Minibinder designs against a Stage 0 sporulation protein A homolog

The target was the Stage 0 sporulation protein A homolog from Eubacteriales.

Target sequence: MKIAICDDDESIRVQLRQFIQQYAVDNALDYTILEFSQSTLLLDTARQDPDIRIMFLDIYMSPLSGMDLAETIRAEGNGCAIIFVTISRDHYSRSYEVDAEHYLVKPVTYEQVEKALKRCERLLISAARCAFFFSNGHEIKVPLRNIRFVEVFRNQTIIHASADIVLRCPLENVMGQLSDSRFLRTHRSFILNMDFIASKDGNDILLITGEKIPLSRTREKIFDKEYGQYLTASMAGDE

Starting binder sequence: SSLVLKNLKKAVKKLKKKAKTEKRRKVYQEAQDILDNTSDVKEALQKLIVVFSKNGYDRATSLLQIIEKYAN

The two are predicted to dock like this:
Amino acid sequence: MKIAICDDDESIRVQLRQFIQQYAVDNALDYTILEFSQSTLLLDTARQDPDIRIMFLDIYMSPLSGMDLAETIRAEGNGCAIIFVTISRDHYSRSYEVDAEHYLVKPVTYEQVEKALKRCERLLISAARCAFFFSNGHEIKVPLRNIRFVEVFRNQTIIHASADIVLRCPLENVMGQLSDSRFLRTHRSFILNMDFIASKDGNDILLITGEKIPLSRTREKIFDKEYGQYLTASMAGDE
Amino acid sequence: SSLVLKNLKKAVKKLKKKAKTEKRRKVYQEAQDILDNTSDVKEALQKLIVVFSKNGYDRATSLLQIIEKYAN
Repeated sequence: MKIAICDDDESIRVQLRQFIQQYAVDNALDYTILEFSQSTLLLDTARQDPDIRIMFLDIYMSPLSGMDLAETIRAEGNGCAIIFVTISRDHYSRSYEVDAEHYLVKPVTYEQVEKALKRCERLLISAARCAFFFSNGHEIKVPLRNIRFVEVFRNQTIIHASADIVLRCPLENVMGQLSDSRFLRTHRSFILNMDFIASKDGNDILLITGEKIPLSRTREKIFDKEYGQYLTASMAGDE
Repeated sequence: SSLVLKNLKKAVKKLKKKAKTEKRRKVYQEAQDILDNTSDVKEALQKLIVVFSKNGYDRATSLLQIIEKYAN
């Protein structure tokens, strides 16, 4: 997922980027930060990239104000989280009309940015959570959303993500790092991310990416229950 | 007919019955209409992403985006 910053003042963009980066480190999150000095460029980018899920917007920009930008993206059906960062409180009422998550008055502190991002916590947990693994003497950060499944093959544990990560640790150690409801142990040698399920064919689960994951016949009823509950919970709104 | 689409239809139907507010019920009704009336899988997923993201259903949006990315 991506977080956009839009402000014509470079010093503000640098400050916000640093605060947003610190929050990612403190909370084991992985997201890309995009910076814009012009609201029109952000608007064009957001139309083409649904991965922009959070926007920090200054209001006082030209030719398109941050408020005009927010109204435009809402009219186009974009529900991204909006956090206004501006010099004035004069636009509070309009911020409610565009369903802004927060409204910060400059100068901003890390605490204010942290509170704003905590209001997006459900989004950040679902879309930006990552795990850390040691491989070949260095730490590898892996977004949980990218892990399709984990398998044991011979004496190796293989994490199938954007690239395969080969570990020489037990599957149980990897399962401990994957404390998220999307992961299900379907077999003594497999952990599955339920986000990637396409179909089931007898004793095999087919992933949307084409892999076949074994499921024991005795576990078929448990799997059907767990997957149904997972999808229902995932499609539910905030409580 | 894929397992994910079958279970999405079931989940939406269940959530519509359980909806405590008219606002929530309307979201799930709109999702149900998309799933029933859109034959192209990728088009259906794109429409669902708009509905759920517009209404602040962040986990649903994240899940649907993963499925849509790999839909052919």

No binding was measured; every structure and outcome here came from computational prediction.

Design 1 made R24K, Q65F and I66L in the starting binder, which served as the template. R24, in helix 2, had hydrogen-bonded to the backbone of target D238. In helix 4, Q65 had grazed target D51, and I66 had rested on target D195 and F196. The prediction marked this as probably a much worse binder. It could not be placed reliably on the target, so there were no contacts to explain the loss.

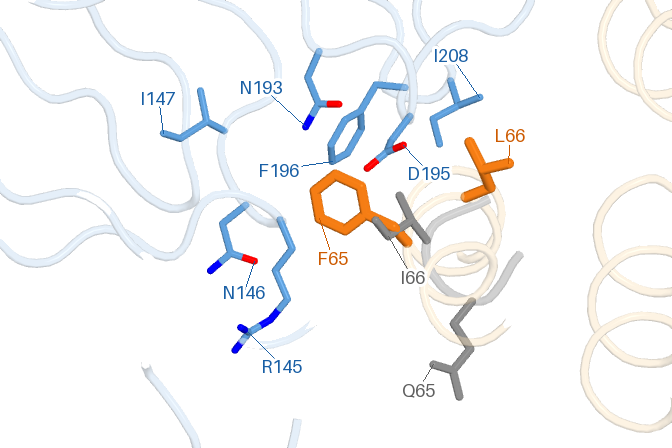
Q65F and I66L overlaid on the template's pose near target D195, F196 and I208, with old side chains gray, new ones orange and target residues blue. The close-ups each come from a single predicted structure, whose polar contacts are dashed; the discussion ignores those that don't recur across predictions.

Design 2 combined K14T in helix 1 with A60V and L63G in helix 4. K14 had brushed target T232. A60 had made a backbone-to-backbone hydrogen bond with target S234 and sat against M235, while L63 had covered target D195. The predicted verdict was a large loss. T14 had no steady partner, and G63 hardly reached target D195. V60 kept target M235 but traded the S234 bond for one to D238, and binder L15 and Y57 both lost target A236. A branched side chain at 60 may have crowded this stretch, while glycine at 63 removed packing surface and may have loosened the helix.

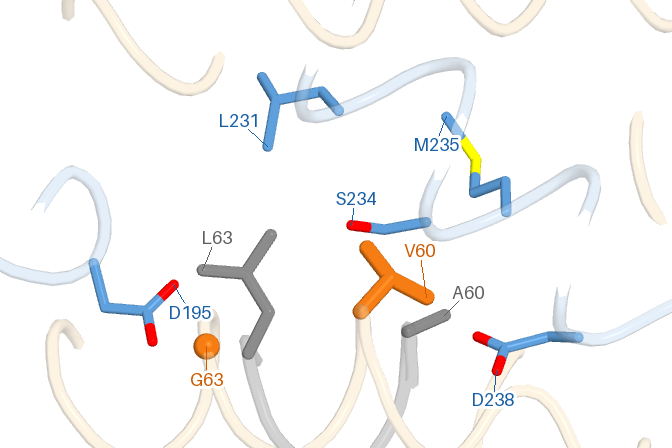
A60V and L63G beside target D195, S234, M235 and D238.

Design 3 carried V4I in helix 1, Y57H in the loop before helix 4, and L63Y. V4 had shared a backbone hydrogen bond with target A198, Y57 had lain against target A236 and G237, and L63 against target D195. Compared with the template, it showed a large loss of predicted affinity. I4 touched target A198 without the bond, H57 had no stable contact, and binder Y28 lost its bond to target G237. Y63 spread across target D195, Y230, L231, S234 and M235, but the wider contact apparently did not compensate.

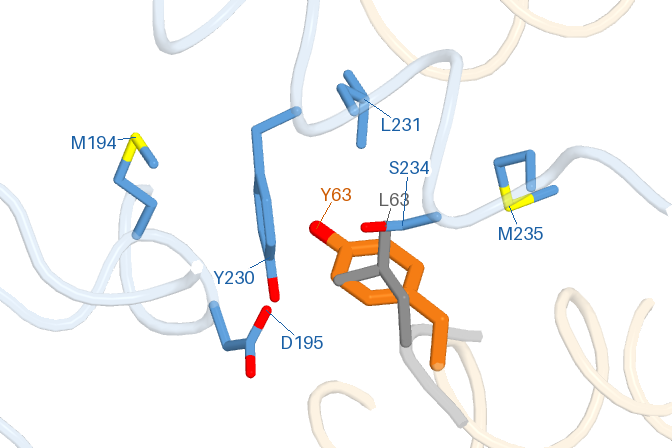
L63Y among target D195, Y230, L231, S234 and M235.

Design 4 introduced V50P in helix 3, with S62T and Q65I in helix 4. V50 had lacked a steady partner, while S62 and Q65 had only skimmed target A127 and D51, respectively. It was modelled as probably a better binder and became the template. T62 hydrogen-bonded to target R53 and S126, I65 settled against target P50 and R53, and the new proline grazed target G77. Binder S53, K54 and D58 also picked up contacts. Putting underused positions of helix 4 to work plausibly helped, though the proline may also have reshaped helix 3.

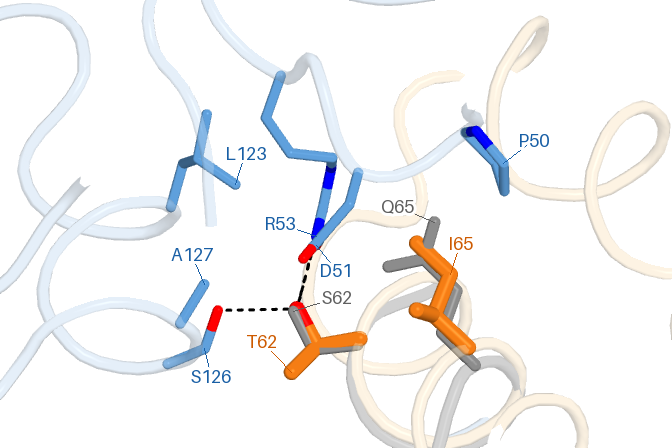
S62T and Q65I with target P50, R53, S126 and A127.

Design 5 paired A11V in helix 1 with I66L. In the template, A11 had touched target L231, and I66 target D195 and F196. The computed verdict was a gain, and both changes were carried forward. V11 reached target L231, T232 and M235, and L66 kept the same partners, while binder Y28 lost a bond to the backbone of target M235. Valine may have filled the largely nonpolar surface better, although its effect was not isolated. I66L, also present in design 1, was evidently acceptable in this setting.

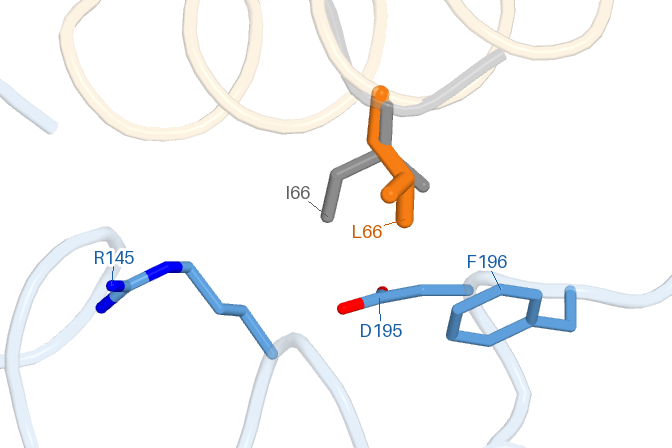
I66L next to target R145, D195 and F196.

Design 6 replaced two tyrosines, through Y28K in helix 2 and Y57H. Y28 had lightly touched target M235 and A236, and Y57 had covered target A236 and G237. By prediction it was probably a far worse binder. No dependable binding position emerged. Y57H had now appeared in two large losses, suggesting that the smaller, more polar ring suited this patch poorly, though other changes accompanied it both times.

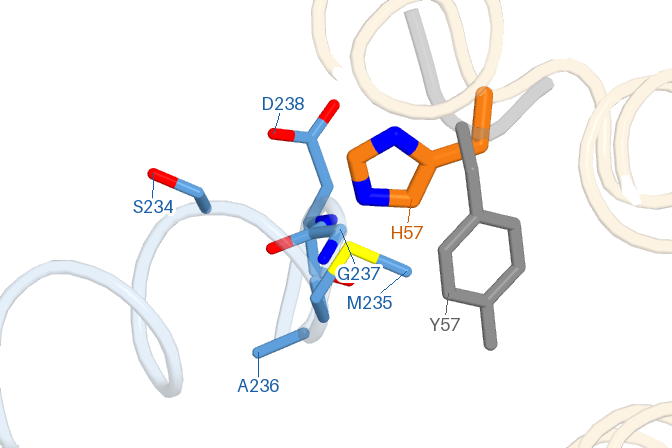
Y57H overlaid on the template's pose, near target M235, A236 and G237.

Design 7 made K14Q and R59N. K14 had just reached target T232. R59, in helix 4, had hydrogen-bonded to target S181 and S234 and leaned on Y230. The verdict was a large predicted loss. The binder's placement was uncertain. Asparagine may have been too short to replace arginine, whose long stem can lie against a ring while its tip donates hydrogen bonds.

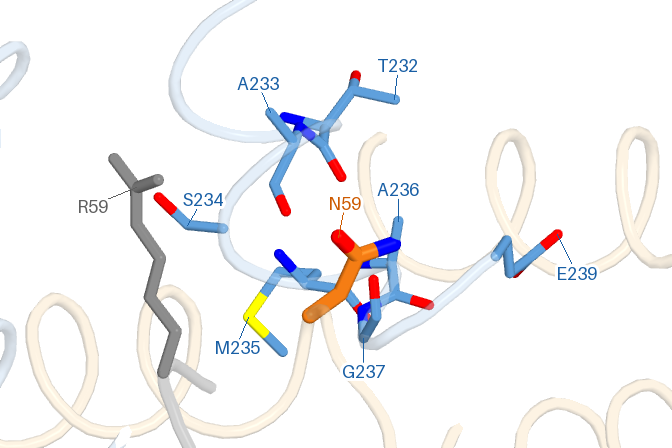
R59N overlaid on the template's pose, beside target A233, S234 and M235.

Design 8 combined P50K with D58Q at the start of helix 4. Binder P50 had rested on target G77, and D58 had touched target L123 and bonded through its backbone to target R53. Relative to the template, predicted affinity was about unchanged, and neither change was kept. Q58 retained those contacts and added hydrogen bonds to target R53 and the G79 backbone, while K50 only brushed target E76 and G77. New hydrogen bonds may have gained little because they replaced bonds to water.

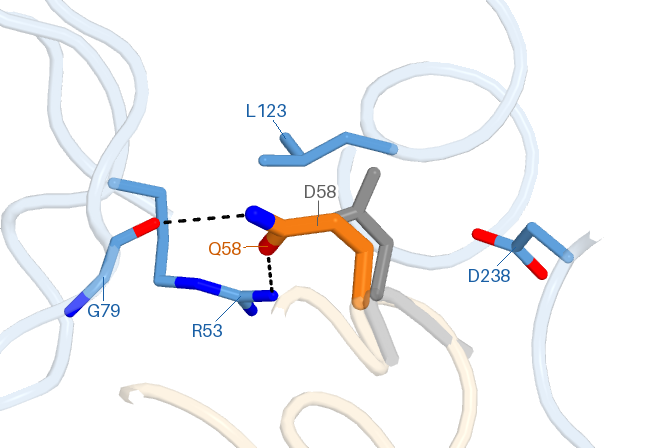
D58Q with target R53, G79 and L123.

Design 9 carried F52M in helix 3 and R59L. F52 had pressed against target M235, and R59 had engaged target S181, Y230 and S234. The calculation marked it as probably a much worse binder. No trustworthy complex was obtained. Leucine could not supply arginine's side-chain hydrogen bonds, and flexible methionine may have supported target M235 less well than a rigid ring. Either change could have been responsible.

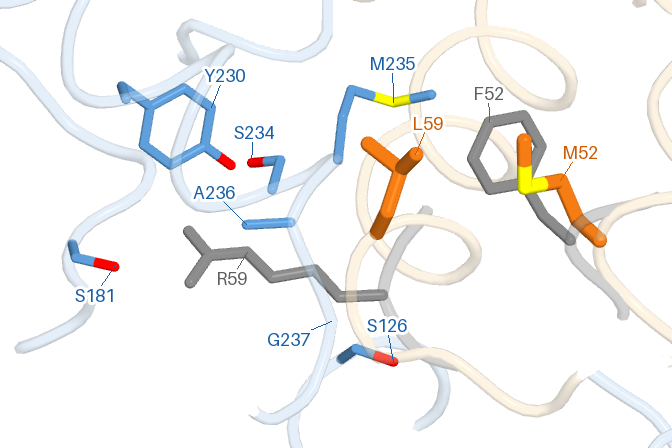
R59L and F52M overlaid on the template's pose, near target S181, Y230, S234 and M235.

Design 10 introduced L3G in helix 1 and I67Y in helix 4. L3 had lain on target S199, and I67 had made glancing contact with target D195 and I208. The predicted verdict was a gain, and this became the template. Y67 and its neighbor L66 both settled on target I208. G3 kept only faint contact, but binder V4 regained its backbone bond with target A198. Binder R24 lost its bond to target D238, and Y70 lost target F196. Better coverage of the exposed isoleucine, or a closer backbone approach allowed by glycine, could account for the gain.

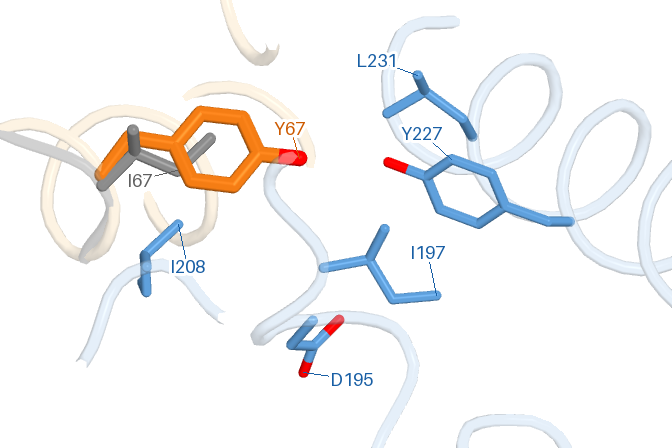
I67Y near target D195, I197 and I208, with the earlier binder overlaid on the new pose.

Design 11 made P50V and K54H, both in helix 3. In this template P50 had grazed target R89, and K54 had held no lasting contact. Compared with the template, the binder lost predicted affinity. V50 had no steady partner, while H54 met target G77. These contacts did not explain the loss; the proline may have mattered through helix shape.

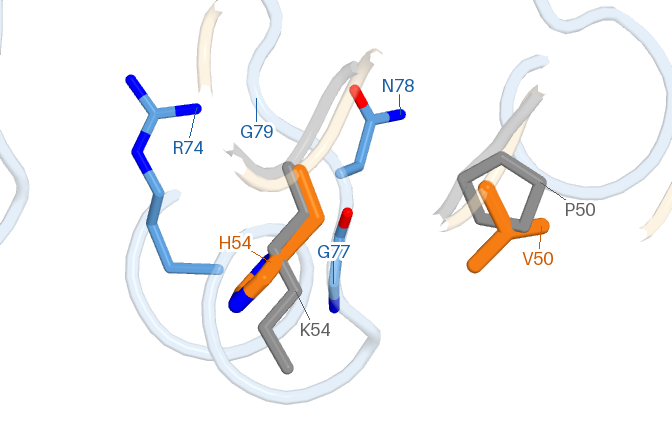
K54H and P50V near target R74, G77 and G79, with the earlier binder overlaid on the new pose.

Design 12 paired R24Y with K69R in helix 4. R24 had lain against target E239, and K69 had skimmed target S93, Y96 and E97. It was predicted to be probably a worse binder. Y24 kept target E239 and hydrogen-bonded to the D238 backbone, but the binder shifted, leaving R69 faintly touching target V25 and D26. Removing a positive charge beside the target's acidic end may have contributed, though the shift made attribution difficult.

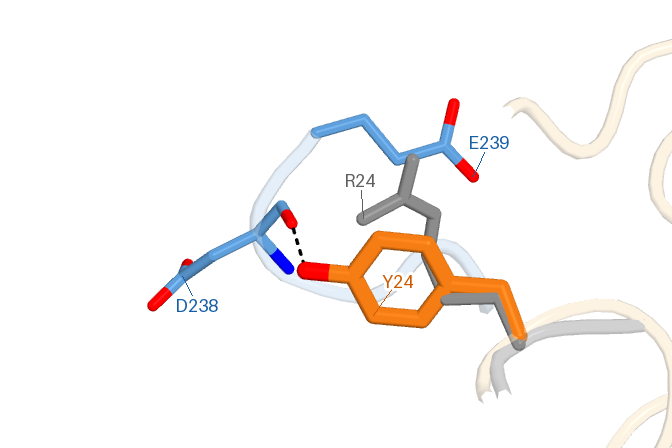
R24Y beside target D238 and E239, with the earlier binder overlaid on the new pose.

Design 13 combined F52V with Y70F near the end of helix 4. F52 had contacted target M235, and Y70 had covered target I208 and T209. The computed verdict was a large loss. The binder could not be positioned with confidence. Valine removed much of the bulk at 52, a plausible cause, but the missing hydroxyl at 70 could not be excluded.

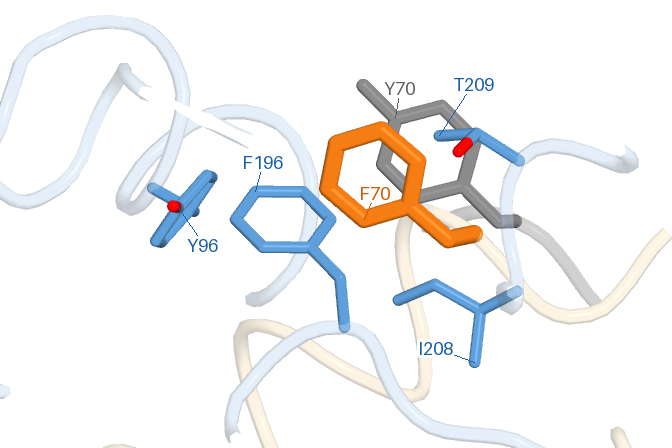
Y70F overlaid on the template's pose, among target Y96, F196, I208 and T209.

Design 14 carried K14F, R24K and Y67L. K14 had brushed target T232, R24 had touched target E239, and Y67 had sat on target I208. Against the template there was essentially no change in predicted affinity, and the template was retained. F14 rested on target T232, K24 formed a salt bridge with target E239 and bonded to the D238 backbone, and L67 kept target I208. Binder L66 lost that isoleucine, while Y28 and Y70 gained contacts. Either these positions were tolerant or opposing effects cancelled.

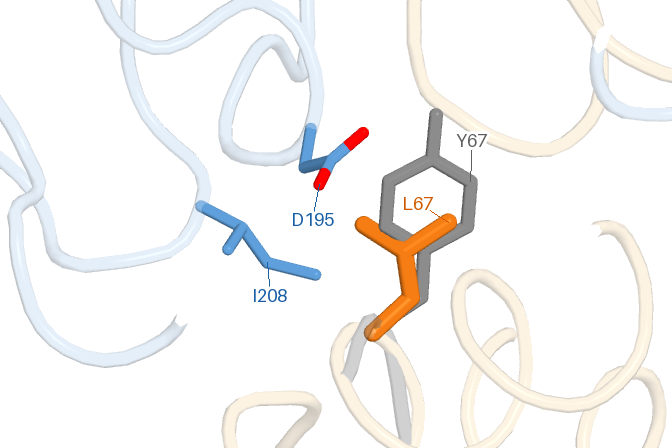
Y67L beside target D195 and I208, with the earlier binder overlaid on the new pose.

Design 15 made G56K in the loop before helix 4 and E68N within that helix. G56 had scarcely reached target K115, and E68 had hydrogen-bonded to target S93. The model rated it as probably a far worse binder. Its position was too uncertain to assign contacts. Lysine may have strained a turn suited to glycine or repelled target K115, and the shorter asparagine may have fallen short of target S93.

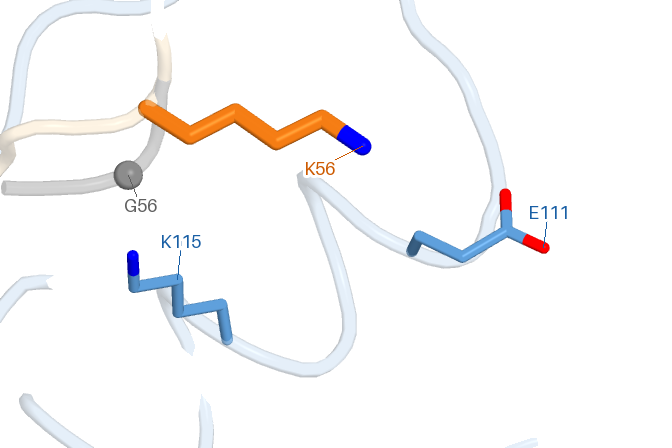
G56K with target E111 and K115.

Design 16 introduced D58Q, R59K and T62N. In this template D58 had hydrogen-bonded to target H102 and touched R119, R59 had bonded to target S234, and T62 to target R119. The verdict was a predicted loss. All of those bonds disappeared. Q58 lay against target L123, K59 against target Y230 and S234, and N62 bonded to target R53 and S126. Although the changes were conservative, the polar contacts seemed to depend on side-chain length and charge. D58Q had been part of neutral design 8, but D58 had different partners then.

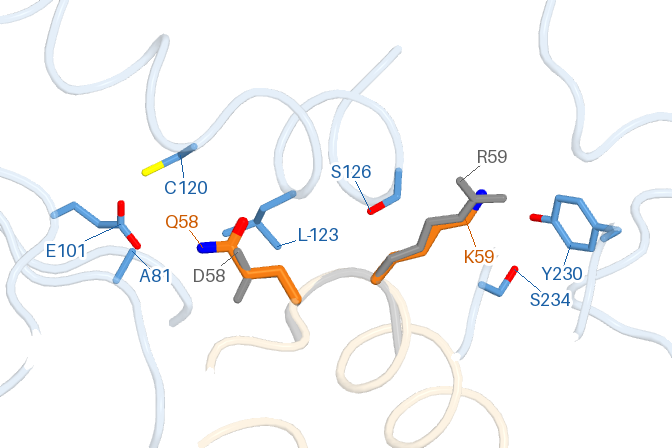
R59K and D58Q near target L123, S126, Y230 and S234, with the earlier binder overlaid on the new pose.

Design 17 combined A60R, L63Y and L66M along helix 4. A60 had sat against target M235 and bonded to the S234 backbone. L63 had touched target D195, and L66 target Y96, D195, F196 and I208. Compared with the template, predicted affinity fell sharply. No reliable arrangement was found. Crowding seemed likely, since larger residues at 60 or 63 had also accompanied the losses in designs 2 and 3.

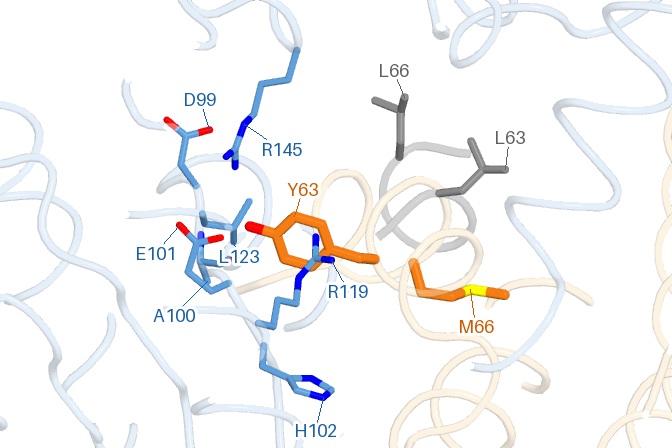
L63Y and L66M overlaid on the template's pose, near target H102, R119, L123 and R145.

Design 18 made I49V and F52I in helix 3. I49 had rested on target Y92, and F52 on target M235. The prediction was probably a much worse binder. Its placement remained unresolved. Both changes trimmed nonpolar bulk, and methionine, valine and isoleucine at 52 had each appeared in a large loss. This suggested a need for the aromatic ring, although F52 was never changed alone.

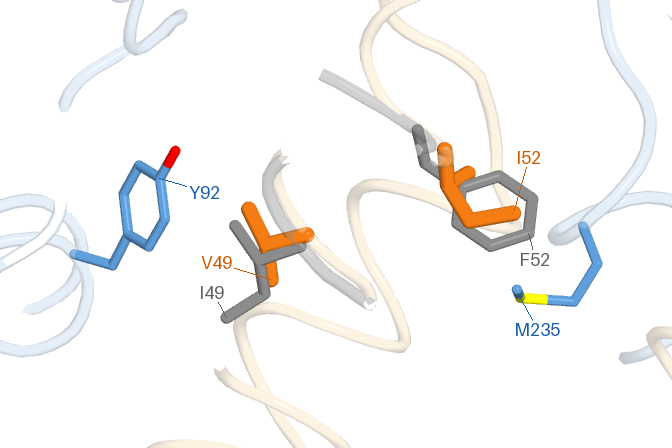
F52I and I49V overlaid on the template's pose, beside target Y92 and M235.

The best overall was design 10, which carried L3G, A11V, V50P, S62T, Q65I, I66L and I67Y. It was predicted to bind far better than the starting binder, and its interface was modelled with confidence.

Final binder sequence: SSGVLKNLKKVVKKLKKKAKTEKRRKVYQEAQDILDNTSDVKEALQKLIPVFSKNGYDRATTLLILYEKYAN

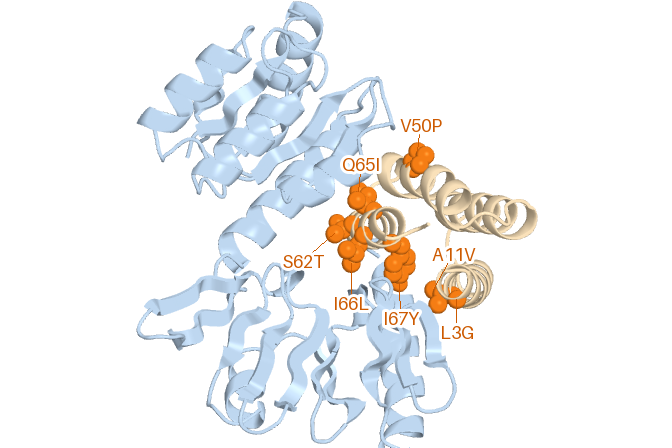
The whole final complex, with the target pale blue, the binder pale orange and side chains that differ from the start as orange spheres.

The predictions favored a binder that surrounded target M235 with nonpolar side chains: L8, V11, L15, F52, A60 and L64. They appeared to prefer phenylalanine at 52, tyrosine at 57 over target A236 and G237, and a small residue at 60, where the backbone bonded to target S234. Binder V4 and N7 held the backbone of target A198.

They also favored leucines at 63 and 66 and tyrosines at 67 and 70 across target D195, F196, I208 and T209, with isoleucines at 49 and 65 against target Y92. The preferred polar partners were binder D58 for target H102, R59 for target S234, T62 for target R119 and E68 for target S93. Phenylalanine at 14, lysine at 24 and leucine at 67 were tolerated together.

The predictions disfavored designs that replaced F52, Y57 or R59, enlarged A60, put glycine or tyrosine at 63, or combined G56K with E68N. Extra contacts alone did not ensure a predicted gain. Since every design carried several changes, these preferences for individual positions remained inferences.